# A nanobody against the CBM21 domain of zebrafish protein phosphatase 1 regulatory subunit 3B

The target was the CBM21 carbohydrate-binding domain of protein phosphatase 1 regulatory subunit 3B from Danio rerio, and the binder was a 117-residue nanobody.

Target sequence: RQRIENDHVCLEHCMLKEKSIMGTVKVKNISFEKSVKLRITFNTWKNHTDVECQYVKDTYTGSNRDTFSFEASLPEQVPSHERIEFAICYEVNGDTLWDNNQGKNYRII

Starting nanobody: QLQLVESGGGLVQAGGSMRLSCAASGSVDTYEQGWHRQAPGKQRELVAAIDGERTNYDDSVKGRFTISRDNTKNTVYLQMNSLKVEDTAVYYCARGRVKNGRRLAYWGQGTQVTVSS

This is the structural model for those sequences.
Amino acid sequence: RQRIENDHVCLEHCMLKEKSIMGTVKVKNISFEKSVKLRITFNTWKNHTDVECQYVKDTYTGSNRDTFSFEASLPEQVPSHERIEFAICYEVNGDTLWDNNQGKNYRII
Amino acid sequence: QLQLVESGGGLVQAGGSMRLSCAASGSVDTYEQGWHRQAPGKQRELVAAIDGERTNYDDSVKGRFTISRDNTKNTVYLQMNSLKVEDTAVYYCARGRVKNGRRLAYWGQGTQVTVSS
Repeated sequence: RQRIENDHVCLEHCMLKEKSIMGTVKVKNISFEKSVKLRITFNTWKNHTDVECQYVKDTYTGSNRDTFSFEASLPEQVPSHERIEFAICYEVNGDTLWDNNQGKNYRII
Repeated sequence: QLQLVESGGGLVQAGGSMRLSCAASGSVDTYEQGWHRQAPGKQRELVAAIDGERTNYDDSVKGRFTISRDNTKNTVYLQMNSLKVEDTAVYYCARGRVKNGRRLAYWGQGTQVTVSS
């Protein structure tokens, strides 16, 4: 909760499904123009894929924050030594801001 | 085709007041309207926004600035009171829209506000 109030971008929800991960991101509304993406690796950052998040009109969020949602497909198989991790990228006002879980990223399985 | 025209900027002494206006011509689906500002050497930042009955203000202007809307004139106003030298910036009128899940905006050309001590 403290991170949401102090951070410009923060993962709110994340749910693991059989074929995908789904979730929501909160960002600080510091411009009318913005984009949010999820940067995900399926092989311990040997490479990555960017998934664009979609704006969600949220009636419970005040005008000072915006909500974005994502759904990212998961590969059918990942070698047991590889990690699936992601971070969230918020592009606004010519800046690139990250929620990378305090440098650890968000790990799936 | 939406066009936004700001007016009302200029030079004012600290402690003074100024009212900015933003007239829109044309009509498209938009919902958030407001003002951003860009001070010298800084990035453009949201100052005040109005969306229906909800308003949002940057902390640095709360209690001093008031955003309002006149729907019959398709015009948004920013009343700026108790102005400080730190409020010196180019002020941009903007309207938000959503396209293909992205947050986009229409922008005015900007009006200079200069606050002298």

The site on the target included the loop from N29 to E33, the adjoining strand residues K34 and S35, a stretch around E52, Y55 and K57, and N64, D66, N93 and D95. Numbering is sequential along each chain and follows no antibody scheme. All structures and binding effects were computed, and none was measured.

In the starting model, nanobody residues E32, H36, L46, A49, A94 and A105 gathered around target F32, while CDR3 formed backbone hydrogen bonds with target K34 and Y55. Each round mutated the best design so far, called the parent.

## Round 1: Y31Q and G96Y

For Y31Q in CDR1 with G96Y in CDR3, the predicted outcome was a large loss of affinity. In the parent, Y31 lay against target Y55 and G96 grazed target F32. The variant could not be placed reliably on the target, so its contacts were unknown. Either removing one ring or crowding in another could have been responsible. The parent was kept.

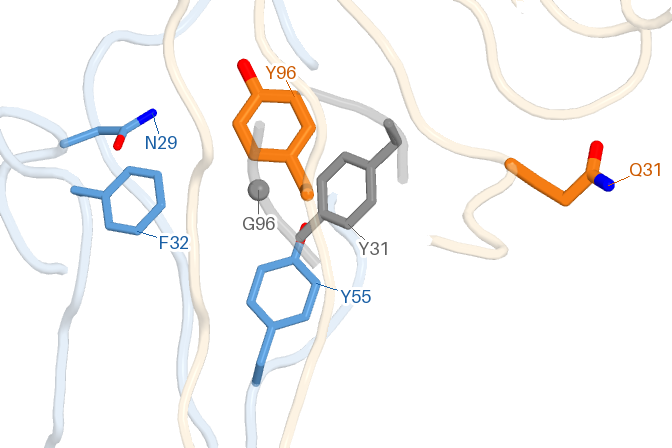
G96Y and Y31Q near target N29, F32 and Y55, with old side chains in gray, new ones in orange and target residues in blue. These views use one predicted model apiece and draw its polar contacts as dashes; the text counts only contacts that most of the models share.

## Round 2: T55L and G96M

Once T55L in CDR2 and G96M in CDR3 were in the sequence, predicted affinity was essentially unchanged. The methionine reached target F32 and Y55, and the leucine's backbone hydrogen-bonded to target S63. Framework hydrogen bonds to target N93 and D95 were lost, which may have offset those gains. Neither mutation was retained.

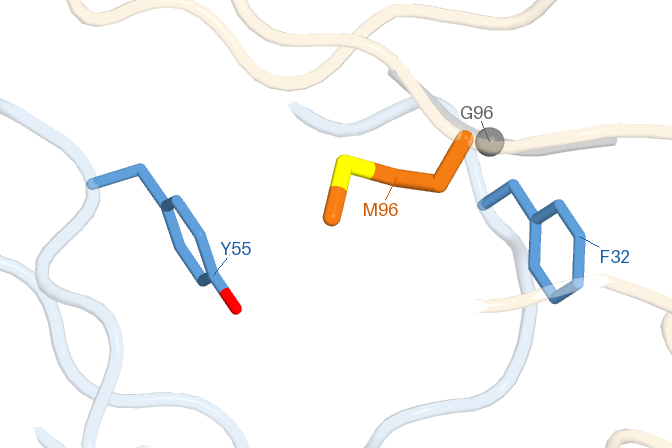
G96M beside target F32 and Y55.

## Round 3: Y31D and N100G

All told, the variant with Y31D in CDR1 and N100G in CDR3 was predicted to bind more strongly, and it became the parent. Position 31 gave up its packing on target Y55 for a glancing contact with target K57, while position 100 stayed at the fringe of target Q54. An acid near that lysine may have been favorable, or glycine may have eased the CDR3 turn, but the two effects were not separated.

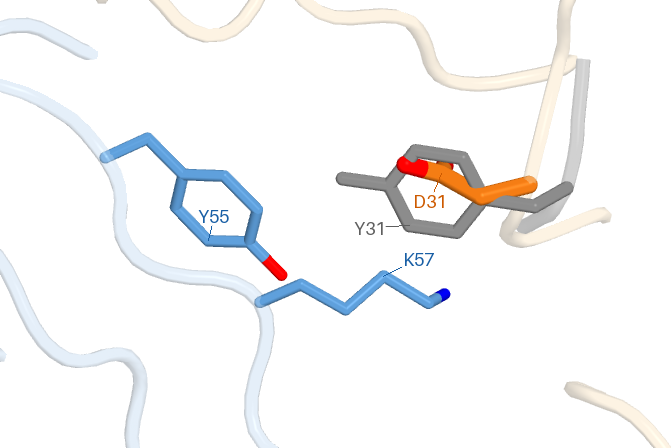
Y31D with target Y55 and K57.

## Round 4: G100L

In the model, the G100L variant seemed to bind about as strongly as the parent. Like glycine, leucine only brushed target Q54, so this CDR3 position apparently offered a hydrophobic side chain little to rest against. Glycine stayed.

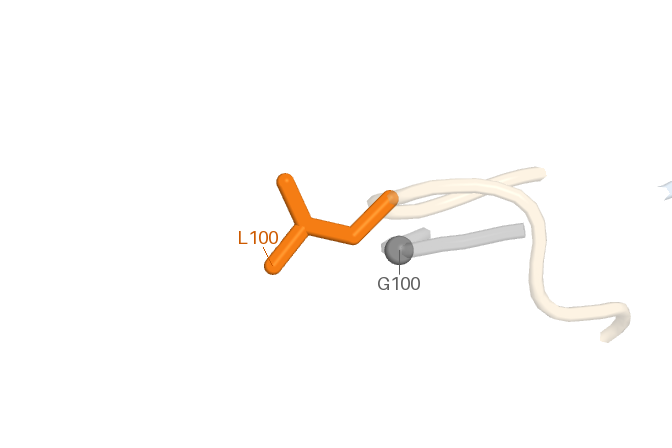
G100L, with no target residue near enough to draw.

## Round 5: V98Y and R102Q

With V98Y and R102Q in CDR3, the computed interface was worse than the parent's. Tyrosine kept valine's packing on target Y55 and added a hydrogen bond to target K57. Glutamine reduced the salt bridge with target E52 to a neutral hydrogen bond, and nanobody D51 lost its salt bridge to target K57. The lost ion pairs may have outweighed the new bonds, though neither mutation was tested alone. Both were dropped.

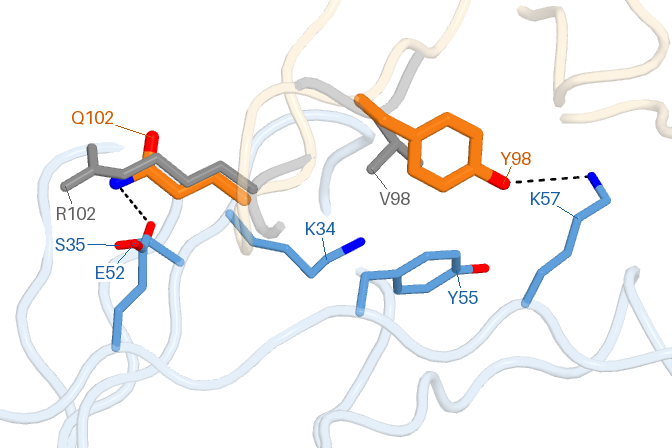
R102Q and V98Y among target K34, S35, E52, Y55 and K57.

## Round 6: Q33E

The prediction for Q33E in CDR1 was a loss of affinity. Both side chains made only marginal contact with target F32, but the salt bridge between nanobody D51 and target K57 disappeared, as did framework packing on target N93. The added charge may have acted indirectly, by disturbing neighboring residues. The parent stood.

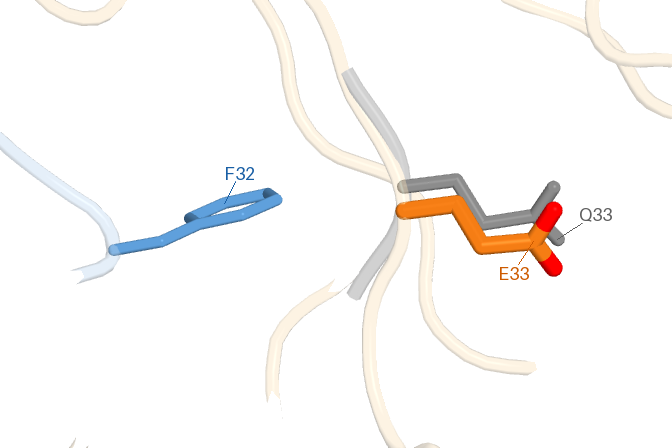
Q33E next to target F32.

## Round 7: V98F and A105E

With V98F and A105E in CDR3, affinity was expected to be far lower. The parent's V98 rested on target Y55, and its A105 packed against target E33 and bonded to it through the backbone. No dependable complex emerged for the variant, which was discarded. A glutamate facing target E33 could have been repelled, although the bulkier phenylalanine was also a possible cause.

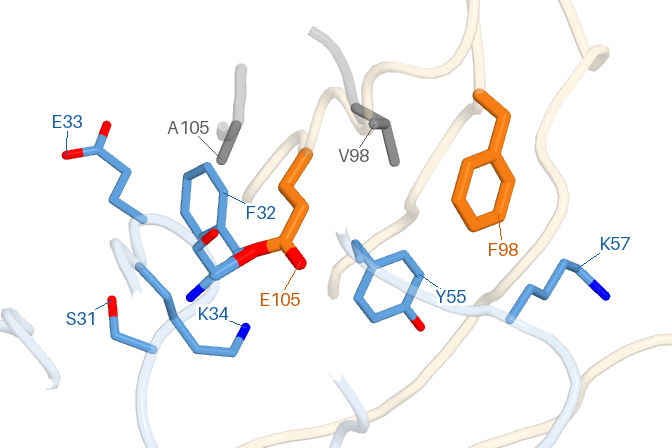
A105E and V98F with target S31, F32, E33, K34, Y55 and K57.

## Round 8: R54Q and G96F

Overall, the variant carrying R54Q in CDR2 and G96F in CDR3 was predicted to bind far more weakly. The arginine had packed on target T61, and the glycine had sat at the edge of target F32. The new binding mode was too uncertain to read. As in round 1, an aromatic ring at position 96 may have lacked room, but it again came with another mutation. The parent remained.

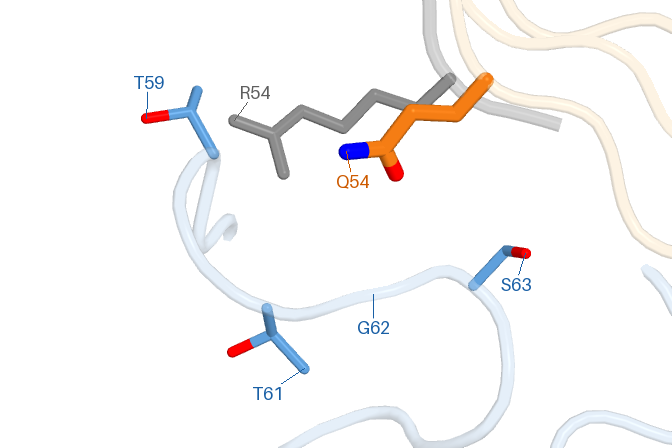
R54Q near target T59, T61, G62 and S63.

## Round 9: R54Q and R103W

Pairing R54Q with R103W in CDR3 appeared to weaken predicted binding. The glutamine lost arginine's packing on target T61 and only skimmed target G62 and S63. Tryptophan still packed on target K34 and Y55 and gained packing and a hydrogen bond with target F32, but its backbone no longer paired with target K34. Nanobody R102 also lost its salt bridge, suggesting that the large ring had shifted CDR3. The pair was not carried forward.

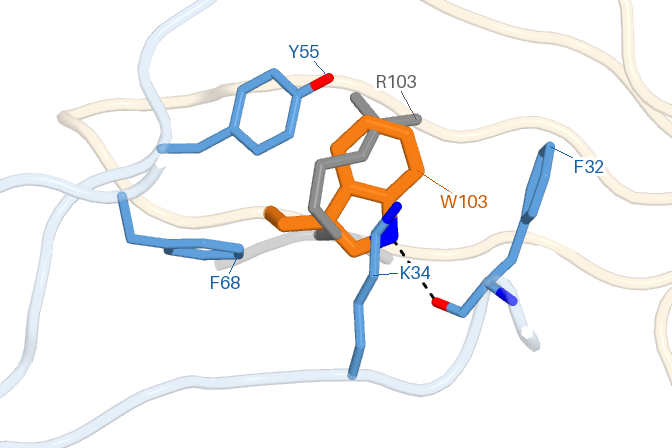
R103W among target F32, K34, Y55 and F68.

## Round 10: L104K

The modelled interface for L104K in CDR3 was better than the parent's, and the mutation was adopted. Lysine, like leucine, hardly reached target F32 and E33, so the contacts did not explain the gain. One possibility was that a position so little covered by the target suited a charged side chain better than a hydrophobic one.

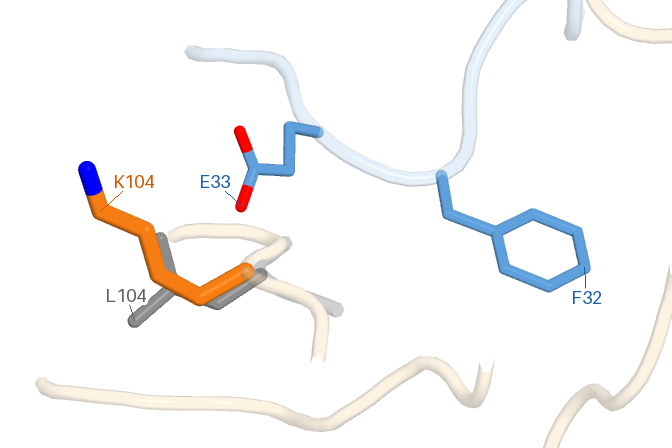
L104K beside target F32 and E33.

## Round 11: Q33M

For Q33M in CDR1, the predicted result was reduced affinity. Contact with target F32 remained faint. Nanobody E32 lost its hydrogen bond to target N29, while nanobody R103 gained a salt bridge to target D66 but came near the like charge of target K34. Since acidic and hydrophobic replacements had both done worse, the glutamine's amide may have helped organize its surroundings. It was kept.

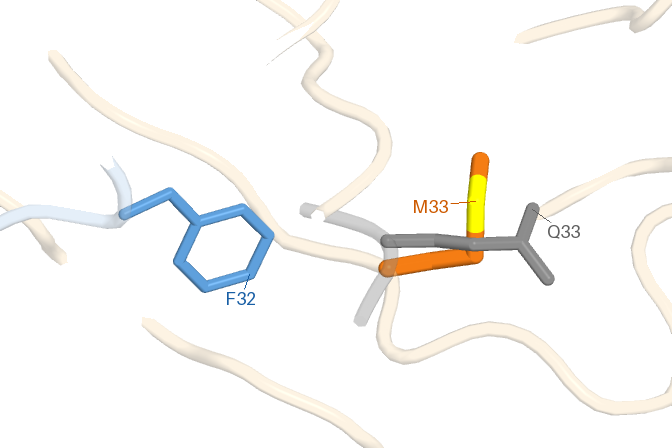
Q33M next to target F32.

## Round 12: V98T

Once V98T was in CDR3, predicted affinity was slightly higher, and this variant became the parent. Threonine has roughly valine's shape, with a hydroxyl replacing one methyl group. It touched target Y55 more lightly and formed no new bond, leaving the small gain unexplained by contacts.

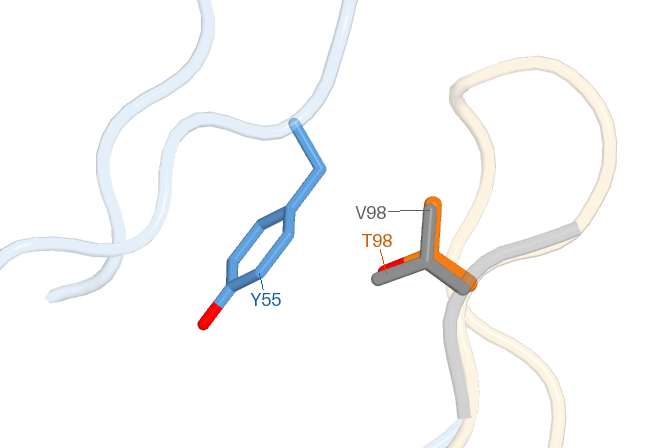
V98T beside target Y55.

## Round 13: K104D

On balance, the K104D variant was predicted to bind much like the parent. Lysine had only grazed target F32 and E33, whereas aspartate put a negative charge near that glutamate. The salt bridge from nanobody R102 to target E52 and the backbone bond from nanobody A105 to target E33 were lost. Tolerance of the reversal suggested that lysine's advantage over leucine came from polarity more than positive charge. Lysine stayed.

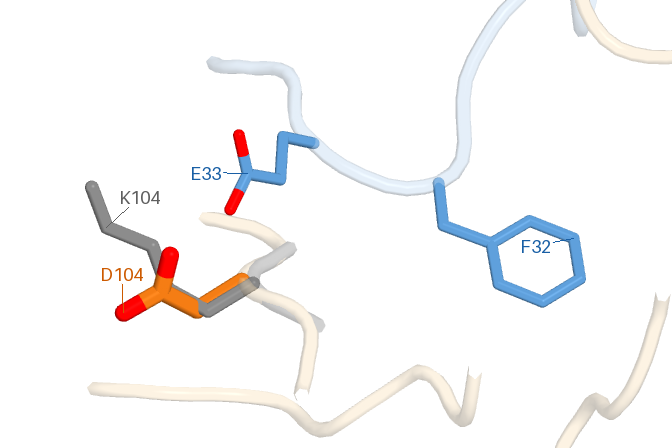
K104D with target F32 and E33.

## Round 14: R103D

The R103D variant seemed, by prediction, to bind far less strongly than the parent. Aspartate preserved the backbone pairing with target K34 but lost arginine's packing on target K34 and Y55. Nanobody G101 also lost its backbone bond to target Y55. Although an acid might look well matched to a lysine, this one was probably too short to span the surface that arginine had covered. It was rejected.

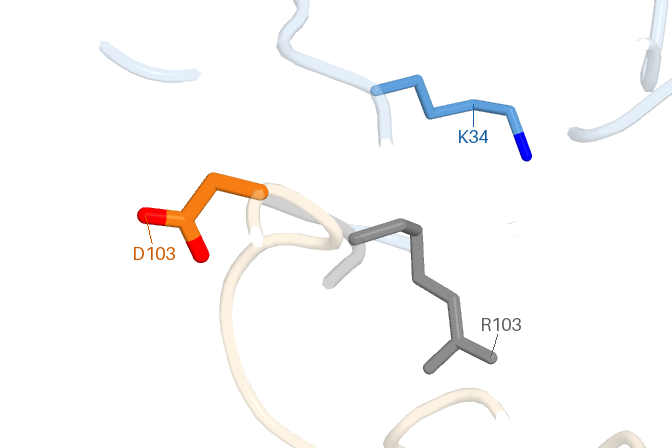
R103D near target K34, with the old binder laid onto the new pose.

## Round 15: R103Q

For R103Q, the computed interface was far worse than the parent's. Glutamine kept the backbone pairing with target K34, added a hydrogen bond to it and packed on it and on target F32, but did not pack on target Y55. Nanobody G101 again lost its bond to that tyrosine, and salt bridges to target E52 and K57 disappeared. Arginine was retained, its reach to the tyrosine apparently helping to hold CDR3 in place.

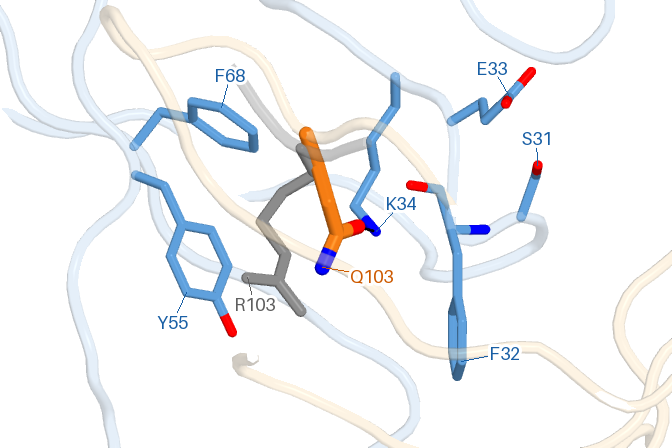
R103Q among target S31, F32, E33, K34, Y55 and F68.

## Round 16: G100S

G100S in CDR3 brought no appreciable change in predicted affinity. Serine stayed at the margin of target Q54, and added contacts elsewhere with target Y60 and N93 made no evident difference. Glycine, leucine and serine had now behaved alike, suggesting a tolerant position. The parent was unchanged.

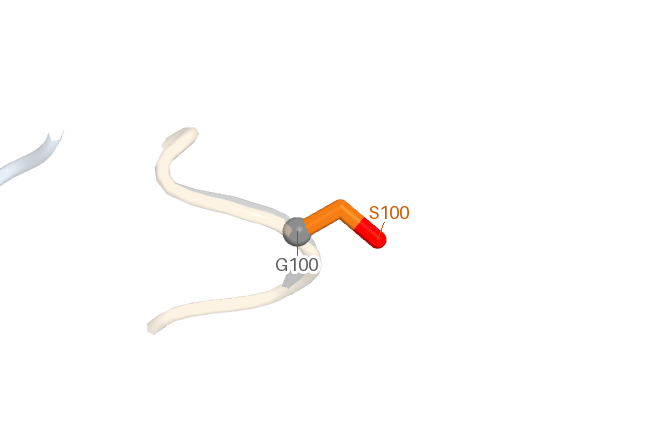
G100S, with no target residue close enough to show.

## Round 17: E32R

With E32R in CDR1, affinity was expected to stay about the same. Glutamate had hydrogen-bonded to target N29 while lying near the like charge of target D66. Arginine kept the packing on target F32 and exchanged that bond for a salt bridge to target D66 and a hydrogen bond to target Y55. It also approached the positive target K34, and nanobody D51 lost its salt bridge, so the changes may have cancelled. Glutamate stayed.

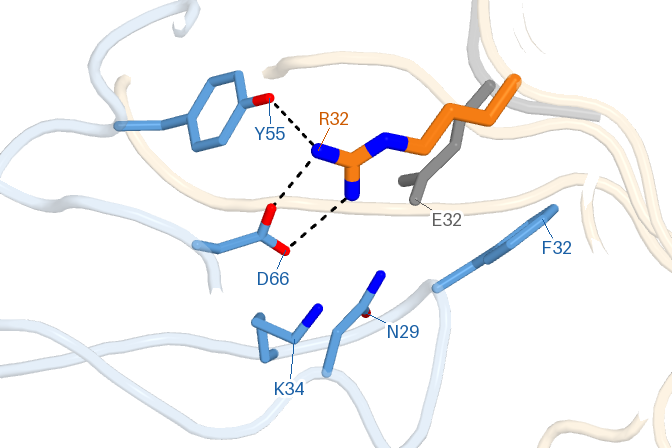
E32R with target N29, F32, K34, Y55 and D66.

## Round 18: N56L and K104Y

Taken together, N56L in CDR2 and K104Y in CDR3 were predicted to weaken binding. Leucine packed on target N64 as asparagine had, and tyrosine remained peripheral to target F32 and E33. Nanobody E32 lost its hydrogen bond to target N29. Both mutations added hydrophobic surface without gaining packing partners, a plausible cost that could not be assigned to either alone. Neither was kept.

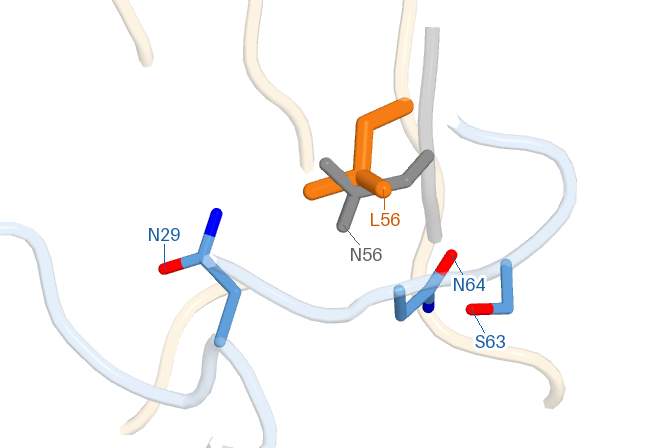
N56L near target N29, S63 and N64.

## The design with Y31D, V98T, N100G and L104K

The best design was the parent established in round 12. Its predicted binding was far better than that of the starting nanobody, and its interface was modelled with confidence.

Final sequence: QLQLVESGGGLVQAGGSMRLSCAASGSVDTDEQGWHRQAPGKQRELVAAIDGERTNYDDSVKGRFTISRDNTKNTVYLQMNSLKVEDTAVYYCARGRTKGGRRKAYWGQGTQVTVSS

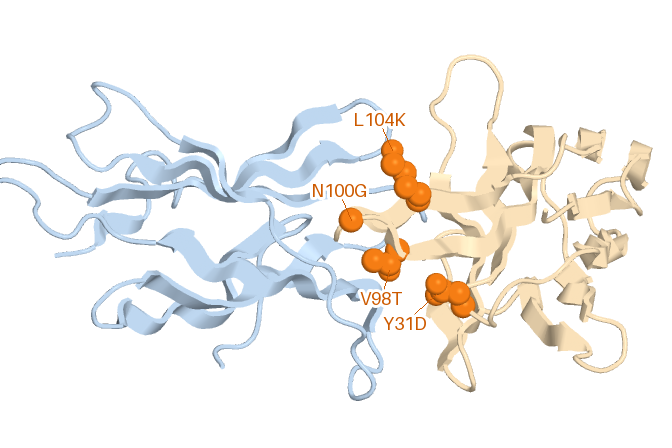
The whole final complex, with the target in pale blue, the binder in pale orange and side chains that differ from the start as orange spheres.

## What the predictions favored

The predictions favored a binder that enclosed target F32, here with E32, H36, L46, A49 and A94, and laid its CDR3 backbone against target E33, K34 and Y55 through A105, R103 and G101. Nanobody W107 also held target E33, and nanobody Q43 bonded to target N93 and D95. The framework positions were never mutated, so their roles rested on the models alone.

The clearest side-chain preferences on the nanobody were arginine at 103, long enough to lie across target K34 and Y55, and glutamine at 33. Salt bridges from nanobody D51 and R102 to target K57 and E52 complemented the site, although each was lost in one variant without a net predicted cost. The gains came at the rim, from a charged residue at 104, from aspartate at 31 together with glycine at 100, and slightly from threonine at 98.

The predictions argued against shortening nanobody R103 or replacing Q33 with an acidic or hydrophobic residue. Aromatic rings at nanobody positions 96, 98, 103 and 104 and an acid at 105 also looked unfavorable, with less certainty because each was tried only alongside another mutation.